Student: The target is an anti-sigma factor from Peptoniphilaceae, with this sequence: MEKISLKIPANAKYFSSVRLFLSGILTGMNFDIEKIEDLKMALSECLNVALKLECEEIIEIEFAISGNQIKIKIGNICEKETDFSEEISLPLKIVECLVDKCEMEDENLIITAEV

The starting design is a 94-residue minibinder: NFSGLSPEELKALQEAQKELAHDSIDLIAHIGRKFLRQKASGKASEKYLEELFGLFLVAIALFFKTLEKSAIKQKDKDKILGSFNSRMVDVANQ

Computed backbone of the complex, before any changes:
């Protein structure tokens, strides 16, 4: 298992760079094109959620890569999930439909895709 | 609504929100193309097609709601709406 970590300012202008970085990682994996596009769109929605919910002005992204699985952890999400607005809950529903698993753990949003 | 921001902070927010709006258009287009491909294949269940269409509508609703609440100047909102319309025509014509 390999792990790669990024820190970006909490600003949408860096999101395209994160997507390009993910594209580079996925080139070495055996995902089909549709699943690659799904995962990139899901990452974008996760970053949008993180931008709304973070409190440190930094978004941390960790890619955990194994032979047939990628797991992406996005933090630090400071707000508790108990009363999510539609601006949070609807994007998460979209993510859940695009990836194999979407979960919230220890103030991190975690998405998983398997080949 | 944005009166507590410096001119530099407001401009930075506006640029970031414009990028988010275009990302939303990309997502909507992605889901729309996915729906059309799945429908054309003849292999997707009716339930799955309904789920994709529902997701498409949700993405559109989020786009309009977010754009309405944004700090983006009205003339730029109009340009973004034009881009959305053009992109939807492209999806329909694929």
């Amino acid at each position: 298992m390999e792990k790669i970590s990024l820190k970006i300012p909490a600003n949408a202008k860096y999101f395209s760079s994160v997507r390009l970085f993910l594209s580079g990682i996925l080139t070495g994996m055996n995902f089909d094109i549709e699943k690659i596009e799904d995962l990139k769109m899901a990452l974008s929605e996760c970053l949008n959620v993180a931008l709304k919910l973070e409190c440190e002005e930094i978004i941390e992204i960790e890619f955990a890569i194994s032979g047939n699985q990628i797991k992406i952890k996005i933090g630090n999400i400071c707000e508790k999930e108990t009363d999510f607005s539609e601006e949070i809950s609807l994007p998460l529903k979209i993510v859940e439909c695009l990836v194999d698993k979407c979960e919230m753990e220890d103030e991190n949003l975690i998405i998983t895709a398997e080949v | 609504n944005f009166s507590g921001l410096s001119p530099e902070e407001l401009k930075a927010l506006q640029e970031a929100q414009k990028e988010l709006a275009h990302d939303s258009i990309d997502l909507i287009a992605h889901i729309g193309r996915k729906f059309l491909r799945q429908k054309a294949s003849g292999k997707a269940s009716e339930k799955y097609l309904e789920e994709l269409f529902g997701l498409f509508l949700v993405a559109i609703a989020l786009f309009f709601k977010t754009l309405e609440k944004s700090a983006i100047k009205q003339k730029d909102k109009d340009k973004i709406l034009g881009s959305f319309n053009s992109r939807m025509v492209d999806v329909a014509n694929q």

What does the site look like?

Tutor: It is mostly helical. On the binder's first helix, Leu20 rests against target Ala12, Phe15 and Leu51, and Leu27 against target Glu45 and Ile94. Binder Asp23 pairs with target Arg19, while binder His30 and Lys34 face an acidic patch formed by target Glu34, Glu37 and Asp38. The second helix covers target Leu90, Pro91, Ile94 and Cys97, and its Lys65 and Lys69 pair with target Glu86 and Glu87. Every structure and outcome here is predicted, and none is measured.

Student: If L27F were adopted, would it be worth keeping?

Tutor: No, predicted binding declines sharply. Binder Leu27 sits mid-interface against target Glu45 and Ile94, and with phenylalanine there, no reliable bound arrangement emerges. The rigid ring may be too bulky for a space that suits leucine. The starting design remains the template, meaning the best so far, on which the next mutations are made.

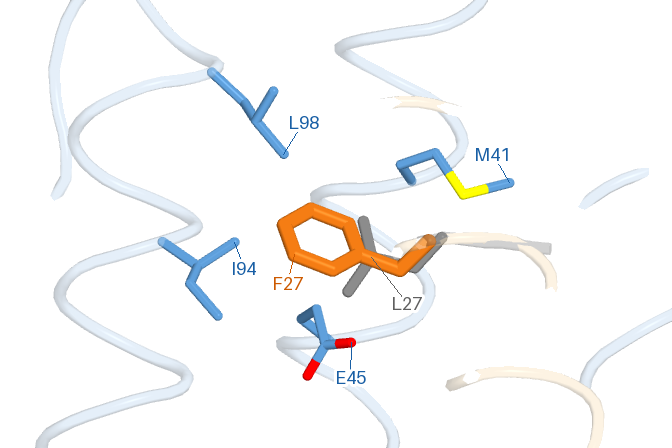
L27F near target Met41, Glu45, Ile94 and Leu98, with the old side chain gray, the new one orange and target residues blue. Each close-up shows one of several predicted models, with close polar atoms joined by dashes; the text follows the consensus of the predictions, so the two can differ.

Student: Should A16L and R37E go into the affinity-maturation round together?

Tutor: No; the pair is predicted to undermine binding severely. In the template's first helix, Ala16 grazes target Asn11 and Ala12, and Arg37 grazes target Glu34. The mutant cannot be placed with confidence. A glutamate beside the acidic patch could be repelled, but the two mutations' effects cannot be separated.

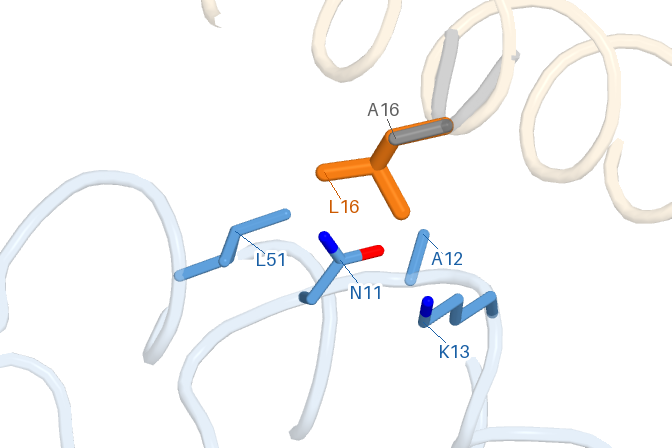
A16L laid onto the template's pose, near target Asn11, Ala12, Lys13 and Leu51.

Student: Does K69E reduce how well the binder holds onto the target?

Tutor: No, the modelled hold is about the same. Binder Lys69's salt bridge to target Glu87 gives way to two neighbouring negative charges, and binder Lys65 loses its bridge to target Glu86. These second-helix pairs apparently contribute little, perhaps because water competes for them. The template keeps Lys69.

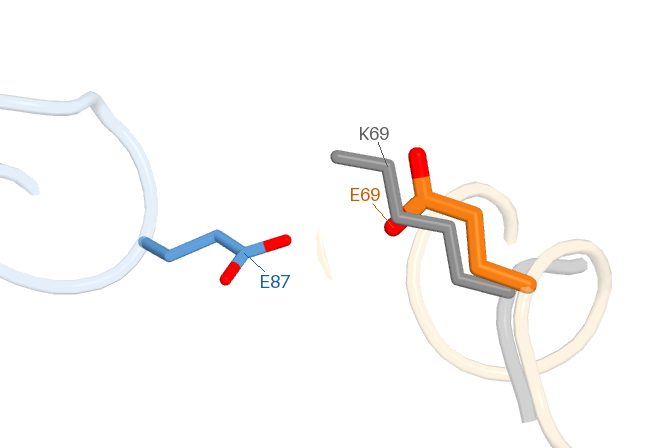
K69E beside target Glu87.

Student: Predict the consequence of H30R with G82A for target engagement.

Tutor: Probably much weaker engagement. Binder His30 lies against target Glu37 and Met41 and hydrogen-bonds to Asp38, whereas Gly82, in the binder's third helix, has no lasting target contact. The double mutant yields no trustworthy pose. Location makes H30R the likelier cause, though this design alone cannot establish that.

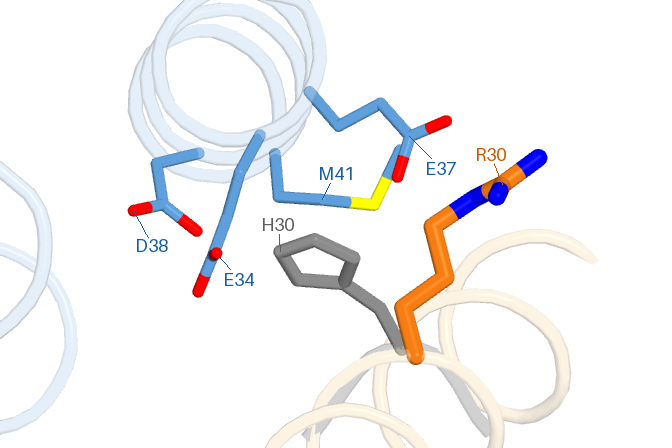
H30R laid onto the template's pose, near target Glu34, Glu37, Asp38 and Met41.

Student: Relative to the template, would D26Y be expected to raise or lower binding?

Tutor: Lower it, most likely. Asp26, on the binder's first helix, only brushes target Met41, and tyrosine settles against that methionine. Aromatic rings often pair well with methionine, so the contacts do not explain the decline.

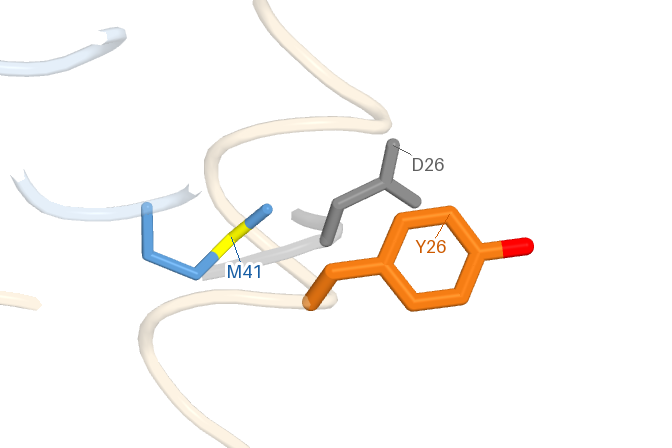
D26Y beside target Met41.

Student: If the A16E design were made, would it lose grip on the target?

Tutor: No, its grip is predicted to tighten greatly. Where binder Ala16 hardly reaches target Asn11 and Ala12, glutamate lies against both and hydrogen-bonds to the Ala12 backbone. Binder Asp26 also gains contact with target Met41. Target Ala12 begins a helix, where free backbone NH groups welcome a carboxylate, which plausibly explains the gain. This design becomes the template.

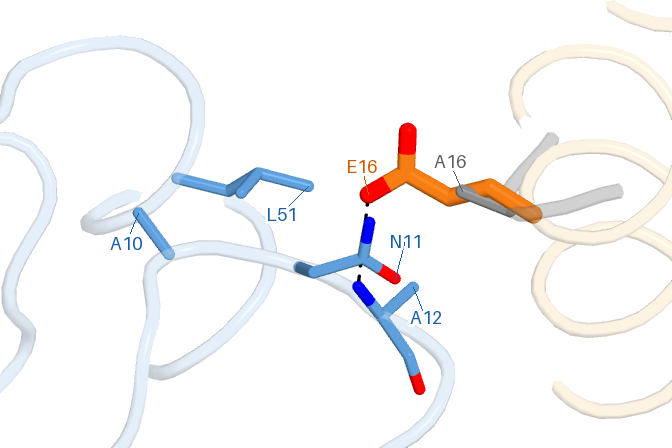
A16E near target Ala10, Asn11, Ala12 and Leu51.

Student: Would H30R be worth keeping if adopted by itself?

Tutor: No, computed binding declines steeply, even without G82A. Arginine keeps the histidine's contacts with target Glu37 and Met41, and trades its hydrogen bond for salt bridges to target Glu34 and Asp38. Around it, binder Arg37 gains a bridge to target Glu34 while binder Lys34 loses one, and binder Glu16 and Leu20 lose contact with target Asn11 and Phe15, respectively. The longer side chain may unsettle the fit despite its complementary charge.

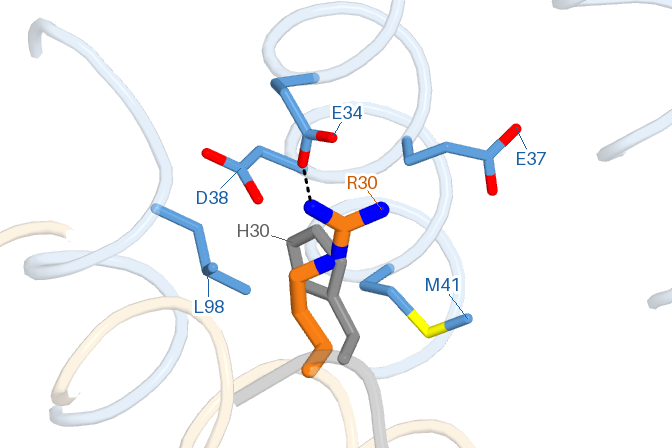
H30R among target Glu34, Glu37, Asp38, Met41 and Leu98.

Student: Should D26M plus H30F go forward for affinity maturation?

Tutor: No; together they are expected to undermine binding. Binder Met26 only skims target Arg19 and Met41, whereas the aspartate rests on Met41. Binder Phe30 keeps the histidine's neighbours and adds target Leu98, but cannot hydrogen-bond to target Asp38. Covering a carboxylate with a nonpolar ring may be costly, although either mutation could be responsible.

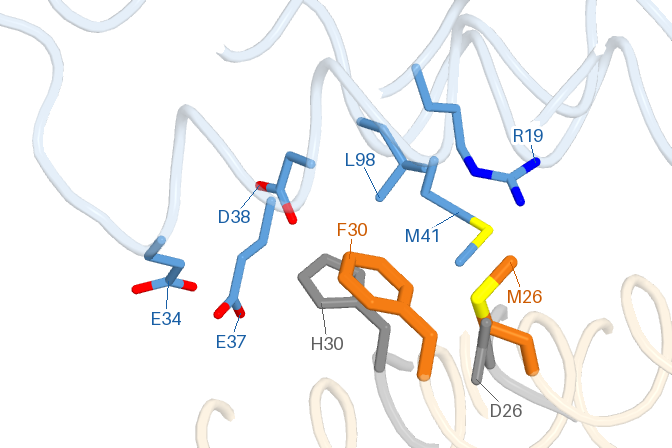
H30F and D26M near target Arg19, Glu37, Asp38, Met41 and Leu98.

Student: Do L20H and V58F together reduce the binder's hold?

Tutor: Yes, the predicted hold is greatly reduced. Binder Leu20 nestles against target Ala12 and Phe15, while histidine finds no stable partner, and nearby binder Glu16 loses its backbone hydrogen bond. On the second helix, Phe58 touches target Leu90 as valine does. The losses suggest that a polar ring suits the nonpolar patch poorly, but V58F is not cleared.

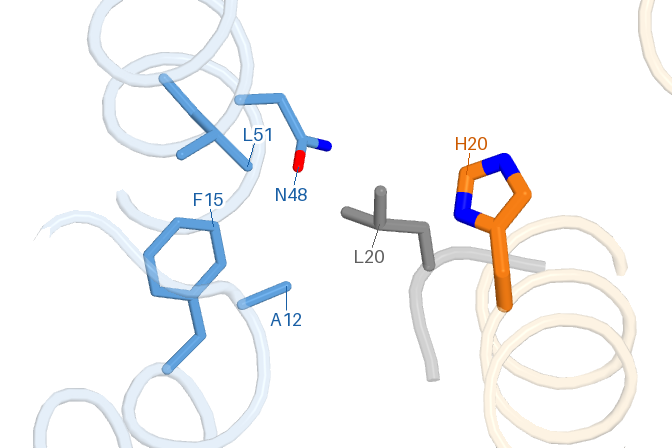
L20H near target Ala12, Phe15, Asn48 and Leu51.

Student: What do you predict E19I does to target engagement?

Tutor: Stronger engagement is expected. Glu19, on the binder's first helix, makes only glancing contact with target Ala12 and Ser16. Isoleucine fits against target Ala12 and Lys13, probably because its branched hydrocarbon suits the alanine methyl and the lysine's carbon chain. Binder Leu55 also picks up target Lys93, while binder Asp26 slips off target Met41. The template now carries A16E and E19I.

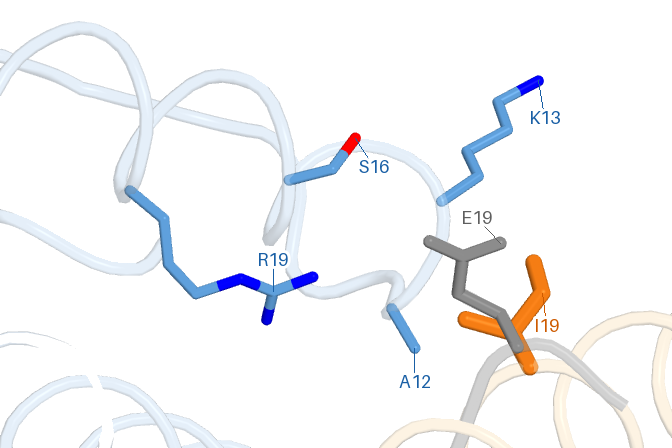
E19I near target Ala12, Lys13, Ser16 and Arg19.

Student: Would E51R be expected to raise or lower binding relative to that template?

Tutor: Neither; predicted binding is essentially unchanged. Glu51, on the binder's second helix, just reaches target Cys97. Arginine leans on that cysteine and forms a salt bridge with target Glu96. The cost of ordering a flexible side chain and stripping its water may cancel the benefit. The mutation is not kept.

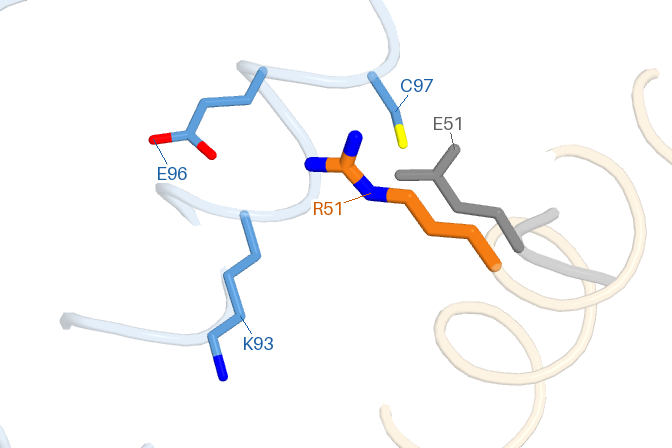
E51R near target Lys93, Glu96 and Cys97.

Student: Would an E51I design lose grip?

Tutor: No, its modelled grip stays about the same. Isoleucine, like glutamate, only grazes target Cys97, and binder Leu55 loses contact with target Lys93. Acidic, basic and nonpolar side chains fare alike here, suggesting a tolerant position. The template keeps Glu51.

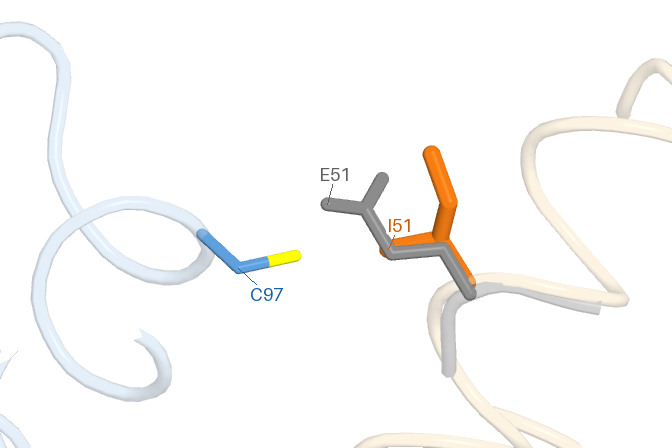
E51I beside target Cys97.

Student: If E16A and L20R were adopted, would they be worth keeping?

Tutor: No, predicted binding declines. Returning binder position 16 to alanine removes the hydrogen bond to the target Ala12 backbone. Binder Arg20 keeps leucine's contact with target Ala12 and hydrogen-bonds to target Asn48, but gives up target Leu51 and brings its positive charge near target Lys52. Undoing A16E could account for the decline, so arginine's own effect is uncertain.

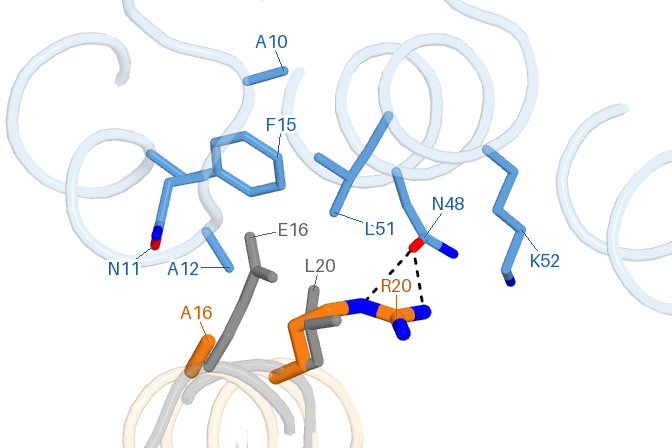
L20R and E16A near target Asn11, Ala12, Asn48, Leu51 and Lys52.

Student: Should I31E with K34N go into the affinity-maturation round?

Tutor: No; the computed loss of binding is large. In the template's first helix, Ile31 touches target Ile94, while Lys34 bridges to target Glu34 and Asp38 and lies along target Leu98. The mutant has no dependable placement. Putting a charge beside a hydrophobic residue and removing one from the acidic patch could each do harm.

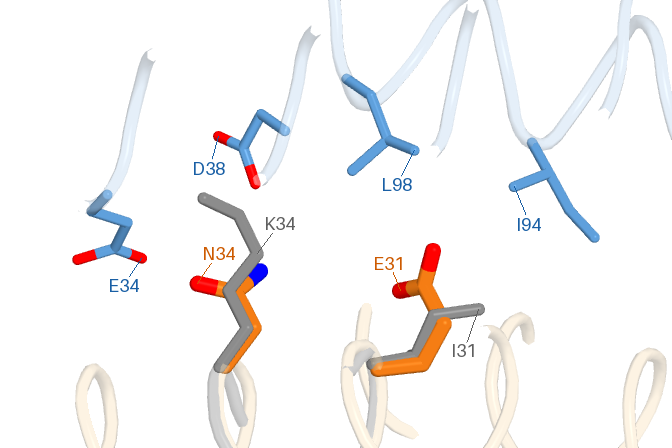
K34N and I31E laid onto the template's pose, near target Glu34, Asp38, Ile94 and Leu98.

Student: Does combining I31L with A59M reduce the hold on the target?

Tutor: No, the hold is predicted to become firmer. On the binder's second helix, Ala59 scarcely reaches target Ile94, whereas methionine lies across target Leu90 and Ile94. Binder Leu31 gives up isoleucine's contact with target Ile94 and only brushes target Leu98. Binder Tyr48 gains a hydrogen bond to the backbone of target Cys97, and binder Glu51 settles against that cysteine. Fuller coverage of this hydrophobic surface may explain the gain, but the credit belongs to the pair. Both join the template.

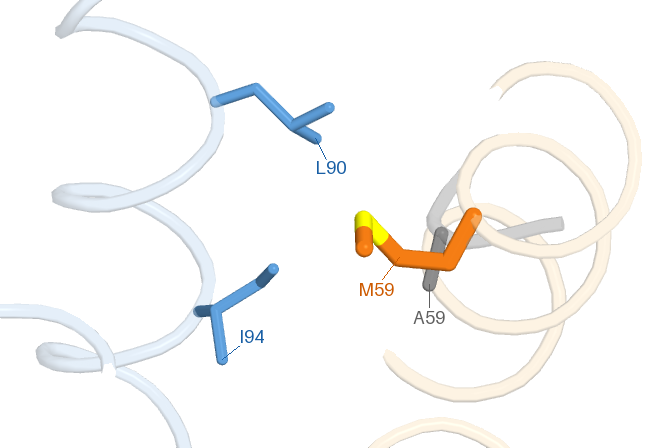
A59M beside target Leu90 and Ile94.

Student: Predict the consequence of K34N alone.

Tutor: Probably far weaker engagement. Binder Lys34 forms a salt bridge with target Asp38 and rests against both it and target Leu98. Asparagine, shorter and neutral, hardly reaches either. Binder Leu27 and Tyr48 also lose packing against target Met41 and Cys97, respectively. The position seems to need lysine's reach and charge, so the template stands.

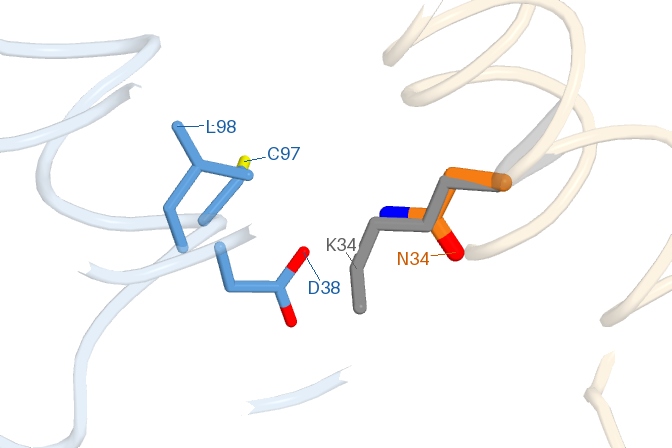
K34N near target Asp38, Cys97 and Leu98.

Student: Which design is best overall?

Tutor: The one carrying A16E, E19I, I31L and A59M. It has a confidently modelled interface and is predicted to bind far better than the start.

Its sequence is: NFSGLSPEELKALQEEQKILAHDSIDLIAHLGRKFLRQKASGKASEKYLEELFGLFLVMIALFFKTLEKSAIKQKDKDKILGSFNSRMVDVANQ

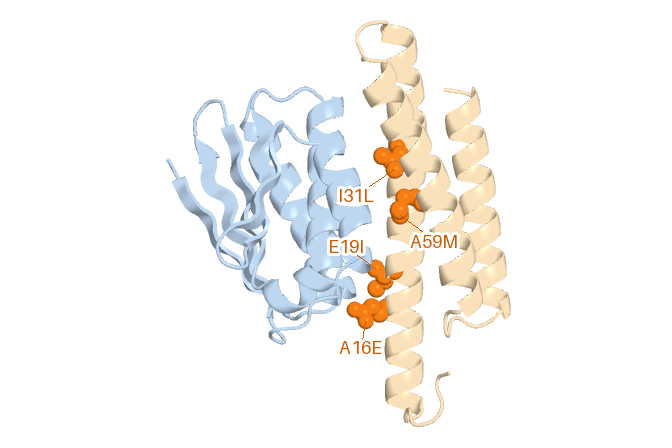
The whole final complex, with the target pale blue, the binder pale orange and side chains that differ from the start as orange spheres.

Student: What does this target want from a binder?

Tutor: On the binder's first helix, the predictions favor Glu16 to accept a hydrogen bond from the target Ala12 backbone, with nonpolar Ile19 and Leu20 around that alanine. They favor binder Leu27 against target Met41, Glu45 and Ile94, and a compact, hydrogen-bonding His30 and long, positive Lys34 facing target Asp38. Binder Asp23 retains its pairing with target Arg19, though no mutation tests it.

On the second helix, hydrophobic Leu55, Val58 and Met59 cover target Leu90, Ile94 and Cys97, with Met59 supported only alongside binder Leu31. Charge at binder positions 51 and 69 appears to matter little.

The predictions argue against giving the binder Phe27, Tyr26, Arg30 or Asn34. Binder His20, Phe30, Glu31 and Glu37 are suspect too, though only from paired mutations. An added salt bridge or a larger ring is not enough by itself: the favored designs extend lightly touching side chains while preserving binder Leu27, His30 and Lys34.